Arg, Phe and a hydrophobic strip: replacements in a 65-residue minibinder against the Sulfolobales ArnR1-like winged helix domain

The surface covered here is mixed: a strip of small and greasy side chains on the target's helices, with acidic residues at one side and a cluster of arginines at another. It belongs to an ArnR1-like winged helix-turn-helix domain-containing protein from Sulfolobales, and the sequence used may be only one domain of it. The binder is a 65-residue minibinder that lays its first helix over this surface and adds a few contacts from its third helix. Both the structures and the binding changes below were computed by a model judging predicted interfaces; nothing was measured.

Target sequence: MVKCSIEILNAILVAVYDATNGSLSAHVPLEAILRRFPGHLRGDVRRCVKELIKRGLLTLHPTRGSTTYQLTQRGLECATRLIKGEISSIEECY
Starting binder: PPLSPLEAFRERRRKMRRIFRRALNPILVKHGQPPLAPGAEGDEQLTAVGRRDDEEEERRLAAAQ

In silico complex, binder last:
């Protein structure tokens, strides 16, 4: 089982918010998320994106080609509070 | 007066880079690495791919003004 630190989950959510410009209608390929991280962290990021889907903060966008990722409404609300400094961790979003 | 589209883009990029650096630095420290520097120096330490996208959008906004 891949362990995902809370720090990497927080960072991934911020990265998706940035990649989508905070839009619920935008969806991005995994590469757009990965390229925001240093290369030695990208394996962890690839594995831990799935945990954000399990927590309901991201969802897969159905496409014909590649897997893309999208903020859920809860994910956008959570990311916004985290970015504003209203919370310190996605654990406070539930 | 409100910011131009170019100025607004630049301000948003600075804010988001600062926020992401703050989220990334604890991970770097846990891996025994120095945290990214604040400001423009830290922005250069991030991956170049994101910077290229920013440069392209900046050129588009500048051309529109």
């Amino acid at each position: 089982m891949v362990k995902c630190s809370i720090e990497i989950l927080n960072a991934i959510l911020v990265a998706v918010y940035d990649a989508t410009n905070g839009s619920l209608s935008a969806h991005v390929p995994l590469e757009a998320i990965l390229r925001r991280f240093p290369g030695h962290l990208r394996g962890d990021v690839r594995r831990c994106v799935k945990e954000l889907i399990k927590r309901g903060l991201l969802t897969l966008h159905p496409t014909r080609g590649s897997t893309t990722y999208q903020l859920t409404q809860r994910g956008l609300e959570c990311a916004t509070r985290l970015i504003k400094g209203e919370i310190s961790s996605i654990e406070e979003c539930y | 007066p409100p910011l131009s589209p170019l100025e607004a883009f630049r301000e948003r990029r600075r804010k988001m880079r600062r926020i992401f650096r703050r989220a990334l630095n604890p991970i770097l420290v846990k891996h025994g690495q120095p945290p990214l520097a604040p400001g423009a120096e830290g922005d250069e330490q991030l991956t170049a791919v994101g910077r290229r996208d920013d440069e392209e959008e900046e050129r588009r906004l500048a051309a529109a003004q």

In the starting model, the binder's Ile27 touched the target's Glu7, Ile8 and Leu41, Phe20 covered Ala11, Val14, Arg36 and Phe37, and Ile19 sat against Ile83. Around these, binder Arg13 paired with target Asp18, Lys30 with Glu7, and Asp53 with Arg35. Each trial below changed the working design, meaning the best one so far by prediction.

Trial 1 was L24M + I27T, both in the binder's first helix. Leu24 had rested on the target's Phe37 and Pro38, and Ile27 on Glu7, Ile8 and Leu41. The pair is computed to be strongly unfavorable, so the starting design was kept. The model gave no reliable placement for the changed interface, so new contacts can't be described. Threonine is smaller and more polar than isoleucine, which probably suits the greasy Ile8 and Leu41 less well, but the two replacements were not separated.

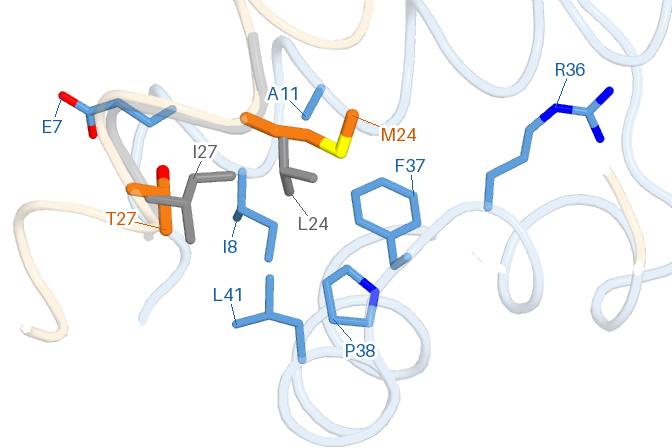
Close-up of L24M + I27T laid onto the earlier design's pose, with the old side chains in gray, the new ones in orange and target residues including Ile8, Phe37, Pro38 and Leu41 in blue. In every panel, a dashed line is a polar contact in that particular model; the text follows the consensus of the predictions, so the two can differ.

Trial 2 was A23V, also in the first helix, where the small Ala23 touched only the target's Ala11. This one comes out ahead in the prediction, and Val23 became part of the working design. It kept Ala11 and added Val14. Elsewhere, binder Phe20 picked up Ala15, and the side chain of Arg22 gained a hydrogen bond to the backbone of Leu82. The likely reason is simple: valine offers more hydrophobic surface to a hydrophobic spot.

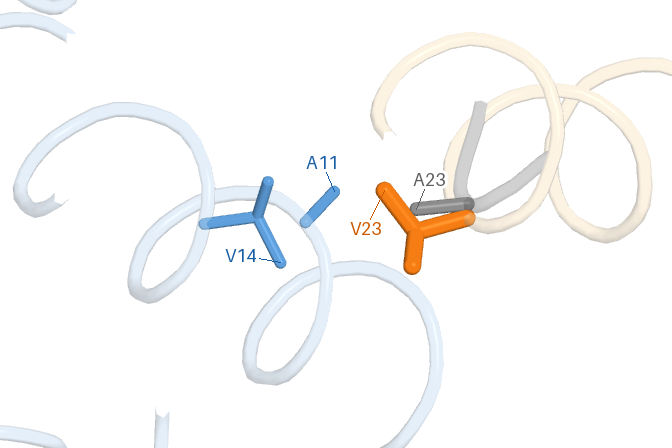
Close-up of A23V beside the target's Ala11 and Val14.

Trial 3 was F20Y + I27N. Phe20 now covered the target's Ala11, Val14, Ala15, Arg36 and Phe37, while Ile27 held its place on Glu7, Ile8 and Leu41. Together the replacements are predicted to weaken binding, and the working design stayed put. Tyr20 did gain a hydrogen bond to Asp18, but it lost Ala11 and Phe37. Asn27 swapped its hydrophobic contacts for a hydrogen bond to Ser5, and binder Leu24 lost Pro38. The new polar contacts probably didn't repay the lost hydrophobic ones, though the pair can't be split into shares.

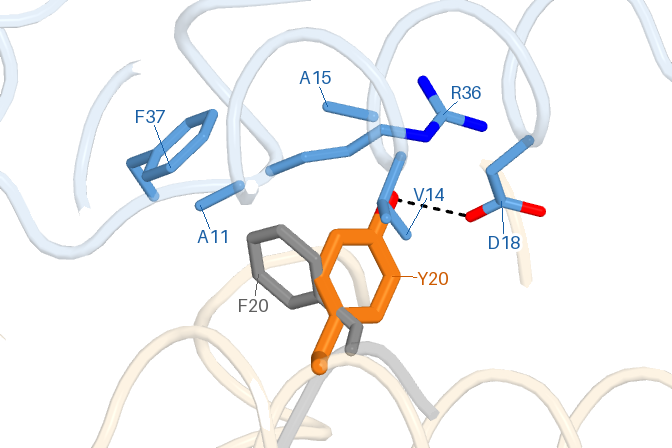
Close-up of F20Y with target residues including Ala11, Val14, Asp18, Arg36 and Phe37.

Trial 4 was M16R + V49E. Met16, in the first helix, lay against the target's Tyr17 and Asp18; Val49, in the third helix, lay against Arg35. Computed binding goes down by a large margin, so neither replacement was carried forward. No trustworthy pose came with the result. On charge alone, an arginine near Asp18 and a glutamate near Arg35 both look reasonable, so the contacts don't explain the drop.

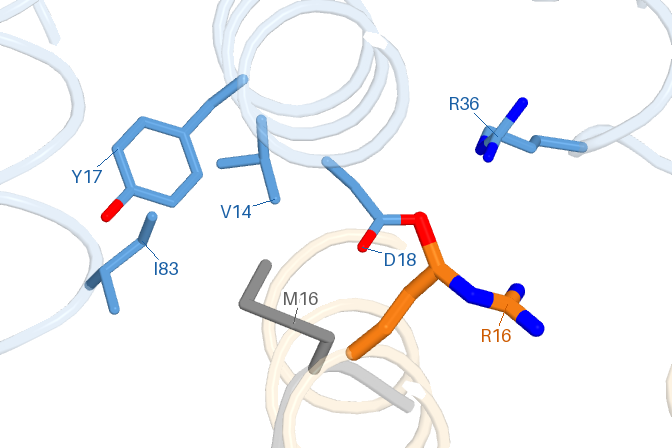
Close-up of M16R with target residues including Val14, Tyr17, Asp18 and Ile83.

Trial 5 was I19Q. Ile19 sits in the first helix and rested on the target's Ile83, one hydrophobic side chain against another. The replacement is computed to be very unfavorable, and isoleucine stayed. The model could not place the glutamine variant with confidence. Because this was a single replacement, the loss belongs to position 19, and the likely cause is a polar side chain facing a greasy partner.

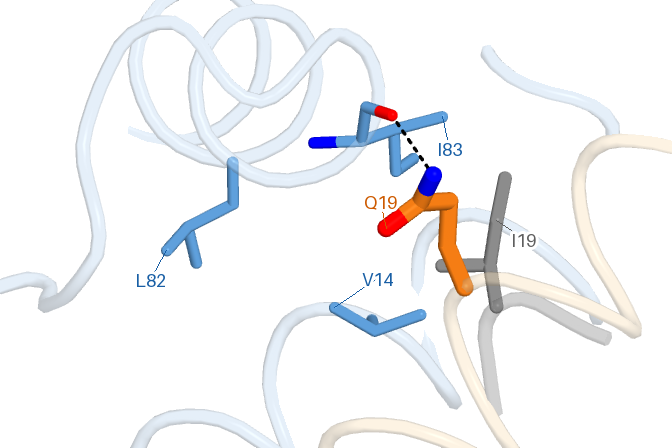
Close-up of I19Q near the target's Val14, Leu82 and Ile83.

Trial 6 was M16Y, a second look at the residue touching the target's Tyr17 and Asp18, this time alone. It comes out behind in the prediction, and Met16 remained. Tyr16 touched Val14 and Asp18 but no longer Tyr17. The neighborhood shifted too: binder Pro26 met Glu7, Val49 moved from Arg35 to Arg36, and Asp53 formed a salt bridge with Arg36, while Phe20 lost Ala15 and Leu24 lost Phe37. The bulkier, more rigid tyrosine may fit less easily here than the flexible methionine.

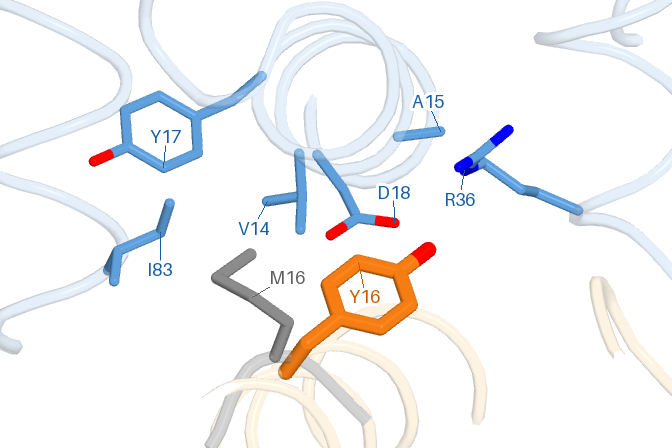
Close-up of M16Y with target residues including Val14, Tyr17, Asp18 and Ile83.

Trial 7 was I19H, returning to the isoleucine that rests on the target's Ile83. Histidine, like glutamine, is polar, but it carries a ring. Binding is predicted to weaken greatly, and the working design was unchanged. Again there was no dependable pose to read contacts from. The result agrees with the glutamine trial: polarity at position 19 is the likely problem.

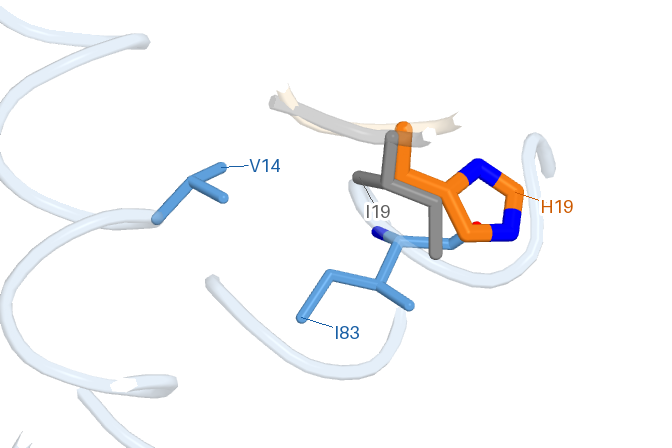
Close-up of I19H laid onto the earlier design's pose, near the target's Val14 and Ile83.

Trial 8 was D53E, in the third helix, where Asp53 made a salt bridge with the target's Arg35. The computed binding barely moves, and the aspartate was retained. Glu53 formed the same salt bridge. The two side chains carry the same charge and differ by one carbon in length, which probably accounts for the near tie.

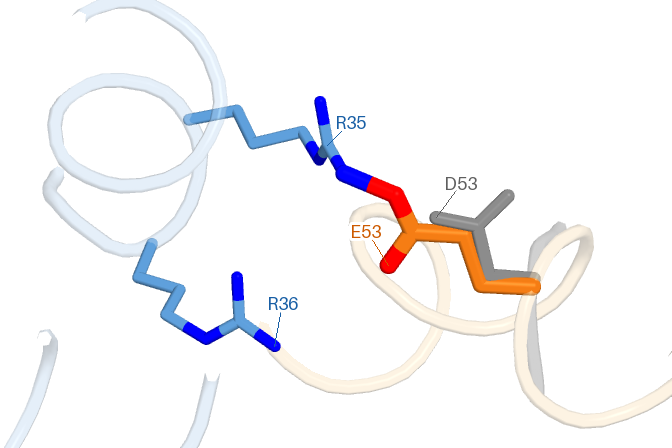
Close-up of D53E beside the target's Arg35 and Arg36.

Trial 9 was L24I, in the first helix, on the leucine that touched the target's Phe37 and Pro38. The prediction calls this one level, neither favorable nor unfavorable, so leucine stayed. Ile24 kept Pro38 and traded Phe37 for Leu41. One hydrophobic contact replaced another, with side chains of equal size, which fits an even result.

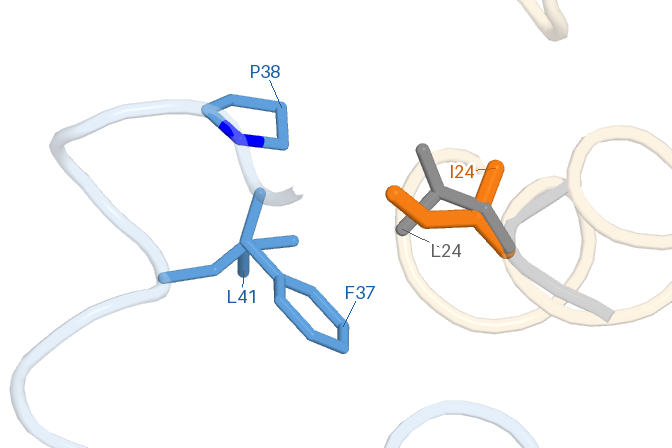
Close-up of L24I with the target's Phe37, Pro38 and Leu41.

Trial 10 was R22M + P26V + L46F. The side chain of Arg22 hydrogen-bonded to the backbone of the target's Leu82; Pro26, further along the same helix, had only slight contact with Glu7; and Leu46, in a loop, grazed Arg35 and Arg36. The trio is computed to be highly unfavorable, and all three were dropped. Met22 had no lasting contact with the target, Val26 touched Glu7 more firmly, and Phe46 made only light contact with Arg36, Phe37 and Pro38. Methionine's side chain cannot replace arginine's hydrogen bond, which may be part of the loss, but no single replacement can be blamed.

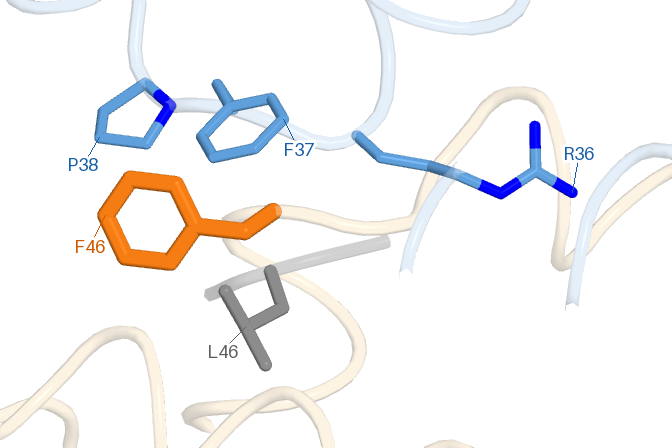
Close-up of L46F near the target's Arg36, Phe37 and Pro38.

Trial 11 was H31L + V49P + G50Q. His31, near the end of the first helix, had no lasting contact. In the third helix, Val49 lay on the target's Arg35 and Gly50 only brushed it. The set is predicted to strengthen binding, and all three replacements joined the working design. Leu31 lightly touched His40 and Leu41, Pro49 kept Arg35, and Gln50 contacted Arg36 and hydrogen-bonded to it. Phe20 gave up Ala11 and Ala15. Glutamine supplies a polar side chain where glycine had none, a plausible source of the gain, though the three were never tested apart.

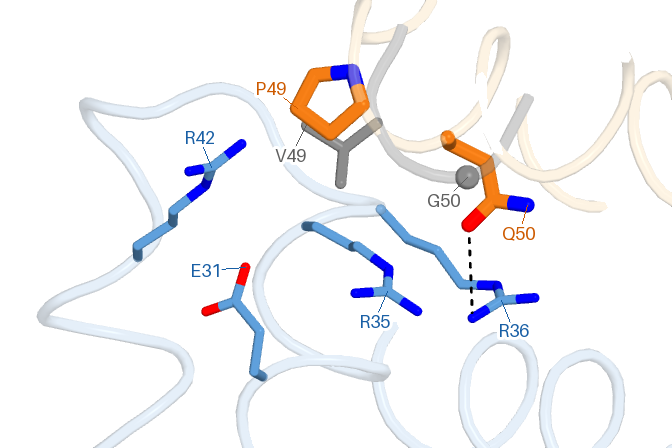
Close-up of V49P + G50Q with the target's Glu31, Arg35, Arg36 and Arg42.

Trial 12 was L31I, on the newly placed leucine that made slight contact with the target's His40 and Leu41. Computed binding goes down, and Leu31 was kept. Ile31 touched the same two residues just as lightly. Elsewhere, Phe20 regained Ala11 while the binder's Thr47 lost Phe37. Leucine and isoleucine are the same size and equally greasy, so the contacts give no clear reason for the drop.

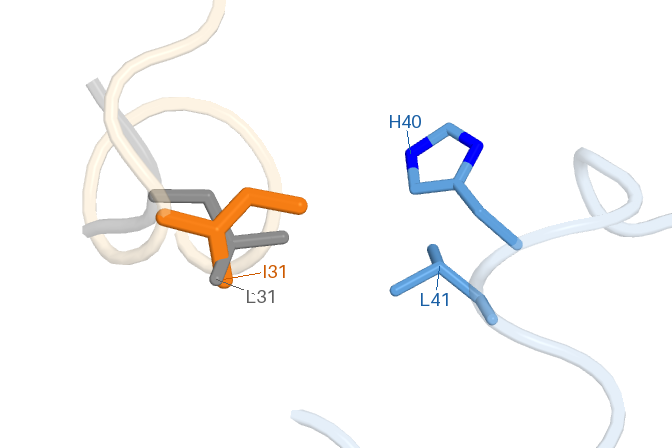
Close-up of L31I beside the target's His40 and Leu41.

Trial 13 was T47S, in the loop before the third helix. The side chain of Thr47 hydrogen-bonded to the backbone of the target's Arg35, and the residue also touched Phe37. The replacement is computed to be favorable, and Ser47 entered the working design. It kept the bond to the Arg35 backbone, added one to Arg42, and exchanged Phe37 for Arg36. Binder Arg12 gained a hydrogen bond to the backbone of Asp18, while Gln50 lost its bond to Arg36. Serine keeps threonine's hydroxyl without the extra methyl, and that smaller size may suit this polar, arginine-rich spot.

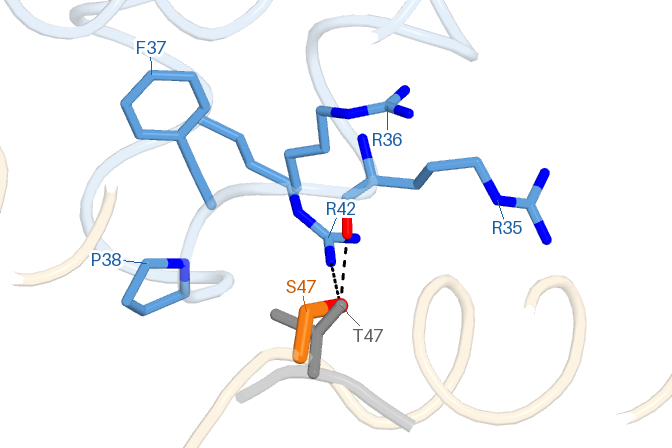
Close-up of T47S with target residues including Arg35, Arg36, Phe37 and Arg42.

Trial 14 was F20A + Q50K. Phe20 now rested on the target's Arg36 and Phe37, and Gln50 on Arg35 and Arg36. The pair comes out far behind in the prediction, leaving the working design as it was. The model offered no confident placement. Alanine removes nearly all of the phenylalanine's surface, and lysine brings a positive charge toward two arginines; either could hurt, and the trial can't say which did.

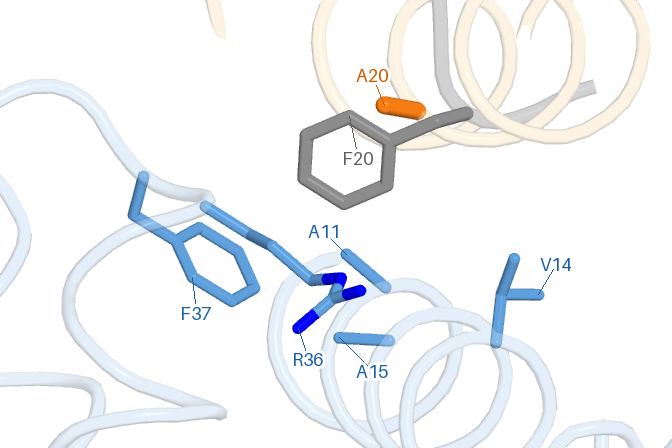
Close-up of F20A laid onto the earlier design's pose, with target residues including Ala11, Val14, Arg36 and Phe37.

Trial 15 was P26G, in the first helix, where Pro26 made only slight contact with the target's Glu7. By itself this replacement is predicted to weaken binding severely, and proline stayed. No reliable pose was available. So small a contact hardly explains so large a loss; glycine's greater flexibility, which could disturb the helix, is one possible reason.

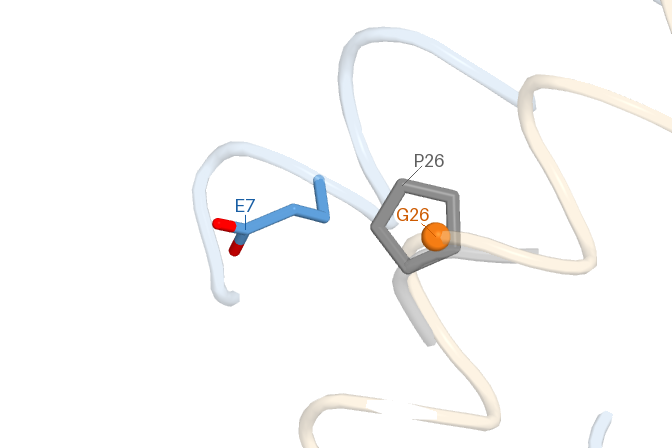
Close-up of P26G near the target's Glu7.

Trial 16 was Q33L + D53T. Gln33, in the loop after the first helix, hydrogen-bonded to the target's His40, and Asp53 held its salt bridge with Arg35. Computed binding goes up, and both replacements were adopted. Yet Leu33 only skimmed His40, and Thr53 only skimmed Arg35. Gln50 regained its hydrogen bond to Arg36, while Leu24 lost Phe37. The design gave up a hydrogen bond and a salt bridge and still came out better, which the contacts don't fully explain.

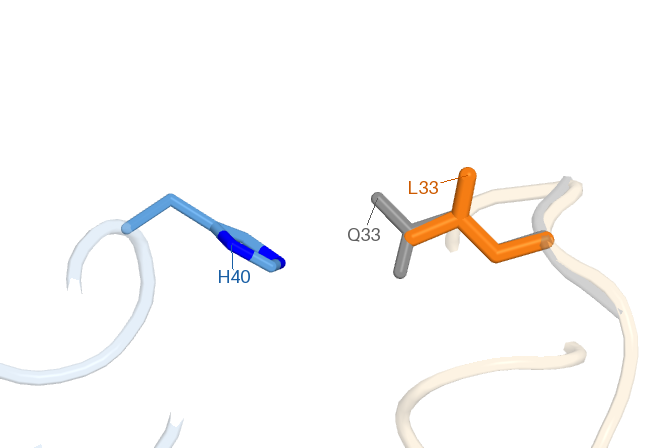
Close-up of Q33L beside the target's His40.

Trial 17 was K15R + P26L, both in the first helix. Lys15 lightly touched the target's Ile83, and Pro26 lightly touched Glu7. The two together are computed to be strongly unfavorable, and neither was kept. Their placement was too uncertain to describe. Lysine to arginine preserves the charge, and both old contacts were slight, so the contacts offer no explanation.

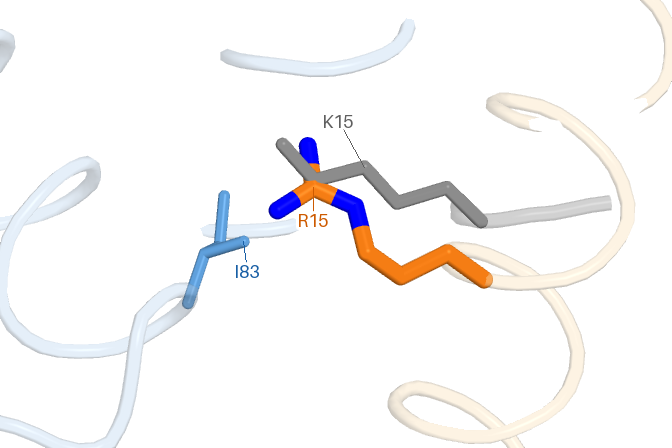
Close-up of K15R near the target's Ile83.

Trial 18 was F20V + S47E. Phe20 lay on the target's Arg36 and Phe37; Ser47 hydrogen-bonded to the Arg35 backbone and to Arg42, and touched Arg36. Binding is predicted to fall sharply, so the working design was left alone. There was no trustworthy pose. Valine is much smaller than phenylalanine and has no aromatic ring, a likely contributor, but the glutamate's share is unknown.

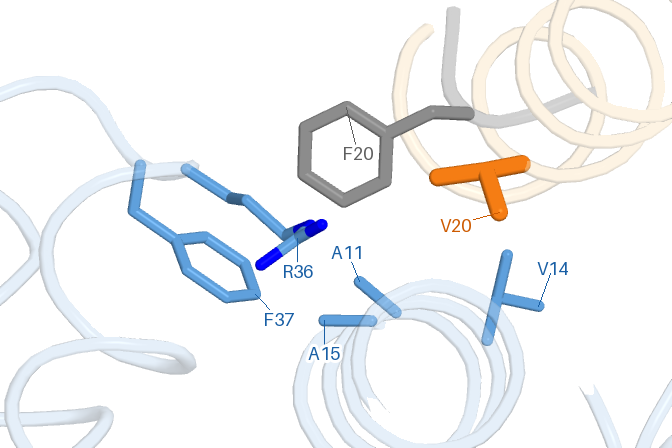
Close-up of F20V laid onto the earlier design's pose, with target residues including Ala11, Val14, Arg36 and Phe37.

Trial 19 was K15N + S47N. Lys15 had its light contact with the target's Ile83, and Ser47 its hydrogen bonds to the Arg35 backbone and Arg42 as well as its contact with Arg36. The pair comes out behind in the prediction and was not carried forward. Asn15 made no lasting contact, and Asn47 kept only Arg36. Binder Arg13 gained a salt bridge with Asp18 but also sat near the like-charged Arg36, and Phe20 touched Ala11 again. Losing both of Ser47's hydrogen bonds is a plausible cause, with the asparagine at position 15 as a possible partner in it.

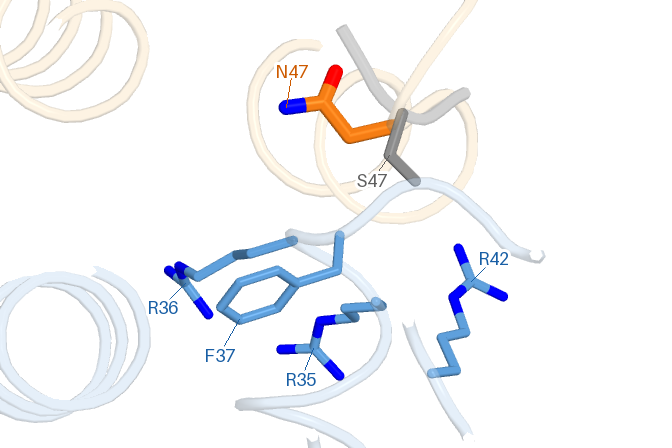
Close-up of S47N with the target's Arg35, Arg36, Phe37 and Arg42.

The best design overall is therefore the one reached in trial 16, carrying A23V, H31L, Q33L, T47S, V49P, G50Q and D53T. Its computed binding is far better than the starting design's, and its interface is modelled with confidence.

Final binder: PPLSPLEAFRERRRKMRRIFRRVLNPILVKLGLPPLAPGAEGDEQLSAPQRRTDEEEERRLAAAQ

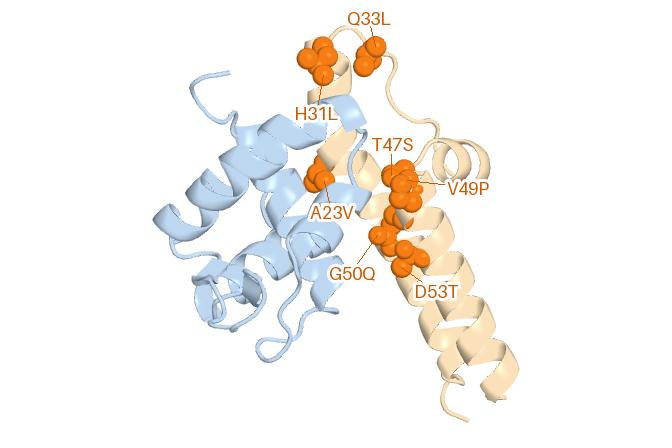
The whole final complex, with the target in pale blue, the binder in pale orange, and the side chains that differ from the start as orange spheres.

What this target wants, according to the predictions, is first of all a hydrophobic face on the binder's first helix. The clearest case is position 19, where isoleucine meets the target's Val14 and Ile83 and both polar replacements, each tried alone, did very badly. Valine at 23, against Ala11 and Val14, is also backed by a single replacement. Position 24 accepts leucine or isoleucine near Pro38. Position 16 favors methionine over tyrosine beside Tyr17 and Asp18; arginine there failed too, but in company.

Phenylalanine at 20, on Arg36 and Phe37, and isoleucine at 27, on Glu7, Ile8 and Leu41, look important because every design that changed them fell behind. All of those trials had other replacements alongside, so this is strong suspicion, not proof. Proline at 26 is worth keeping, since glycine alone was costly, even though its contact with the target is small.

Charged and polar groups work at the edges. In the final model, binder Arg12 pairs with Asp18 and also bonds to Asn21, Lys30 pairs with Glu7, and Arg22 reaches the backbone of Leu82 and Ile83. Arg12 and Lys30 were never varied, and Arg22 only within a losing trio.

Near the target's arginines, the predictions favor small or neutral polar side chains: serine at 47, supported on its own, and glutamine at 50, which arrived with two other replacements. An acid at 53 is not required, as threonine served in a winning pair. Best avoided are polar side chains at 19, shrinking the phenylalanine at 20, loosening position 26 and, more tentatively, adding positive charge at 50.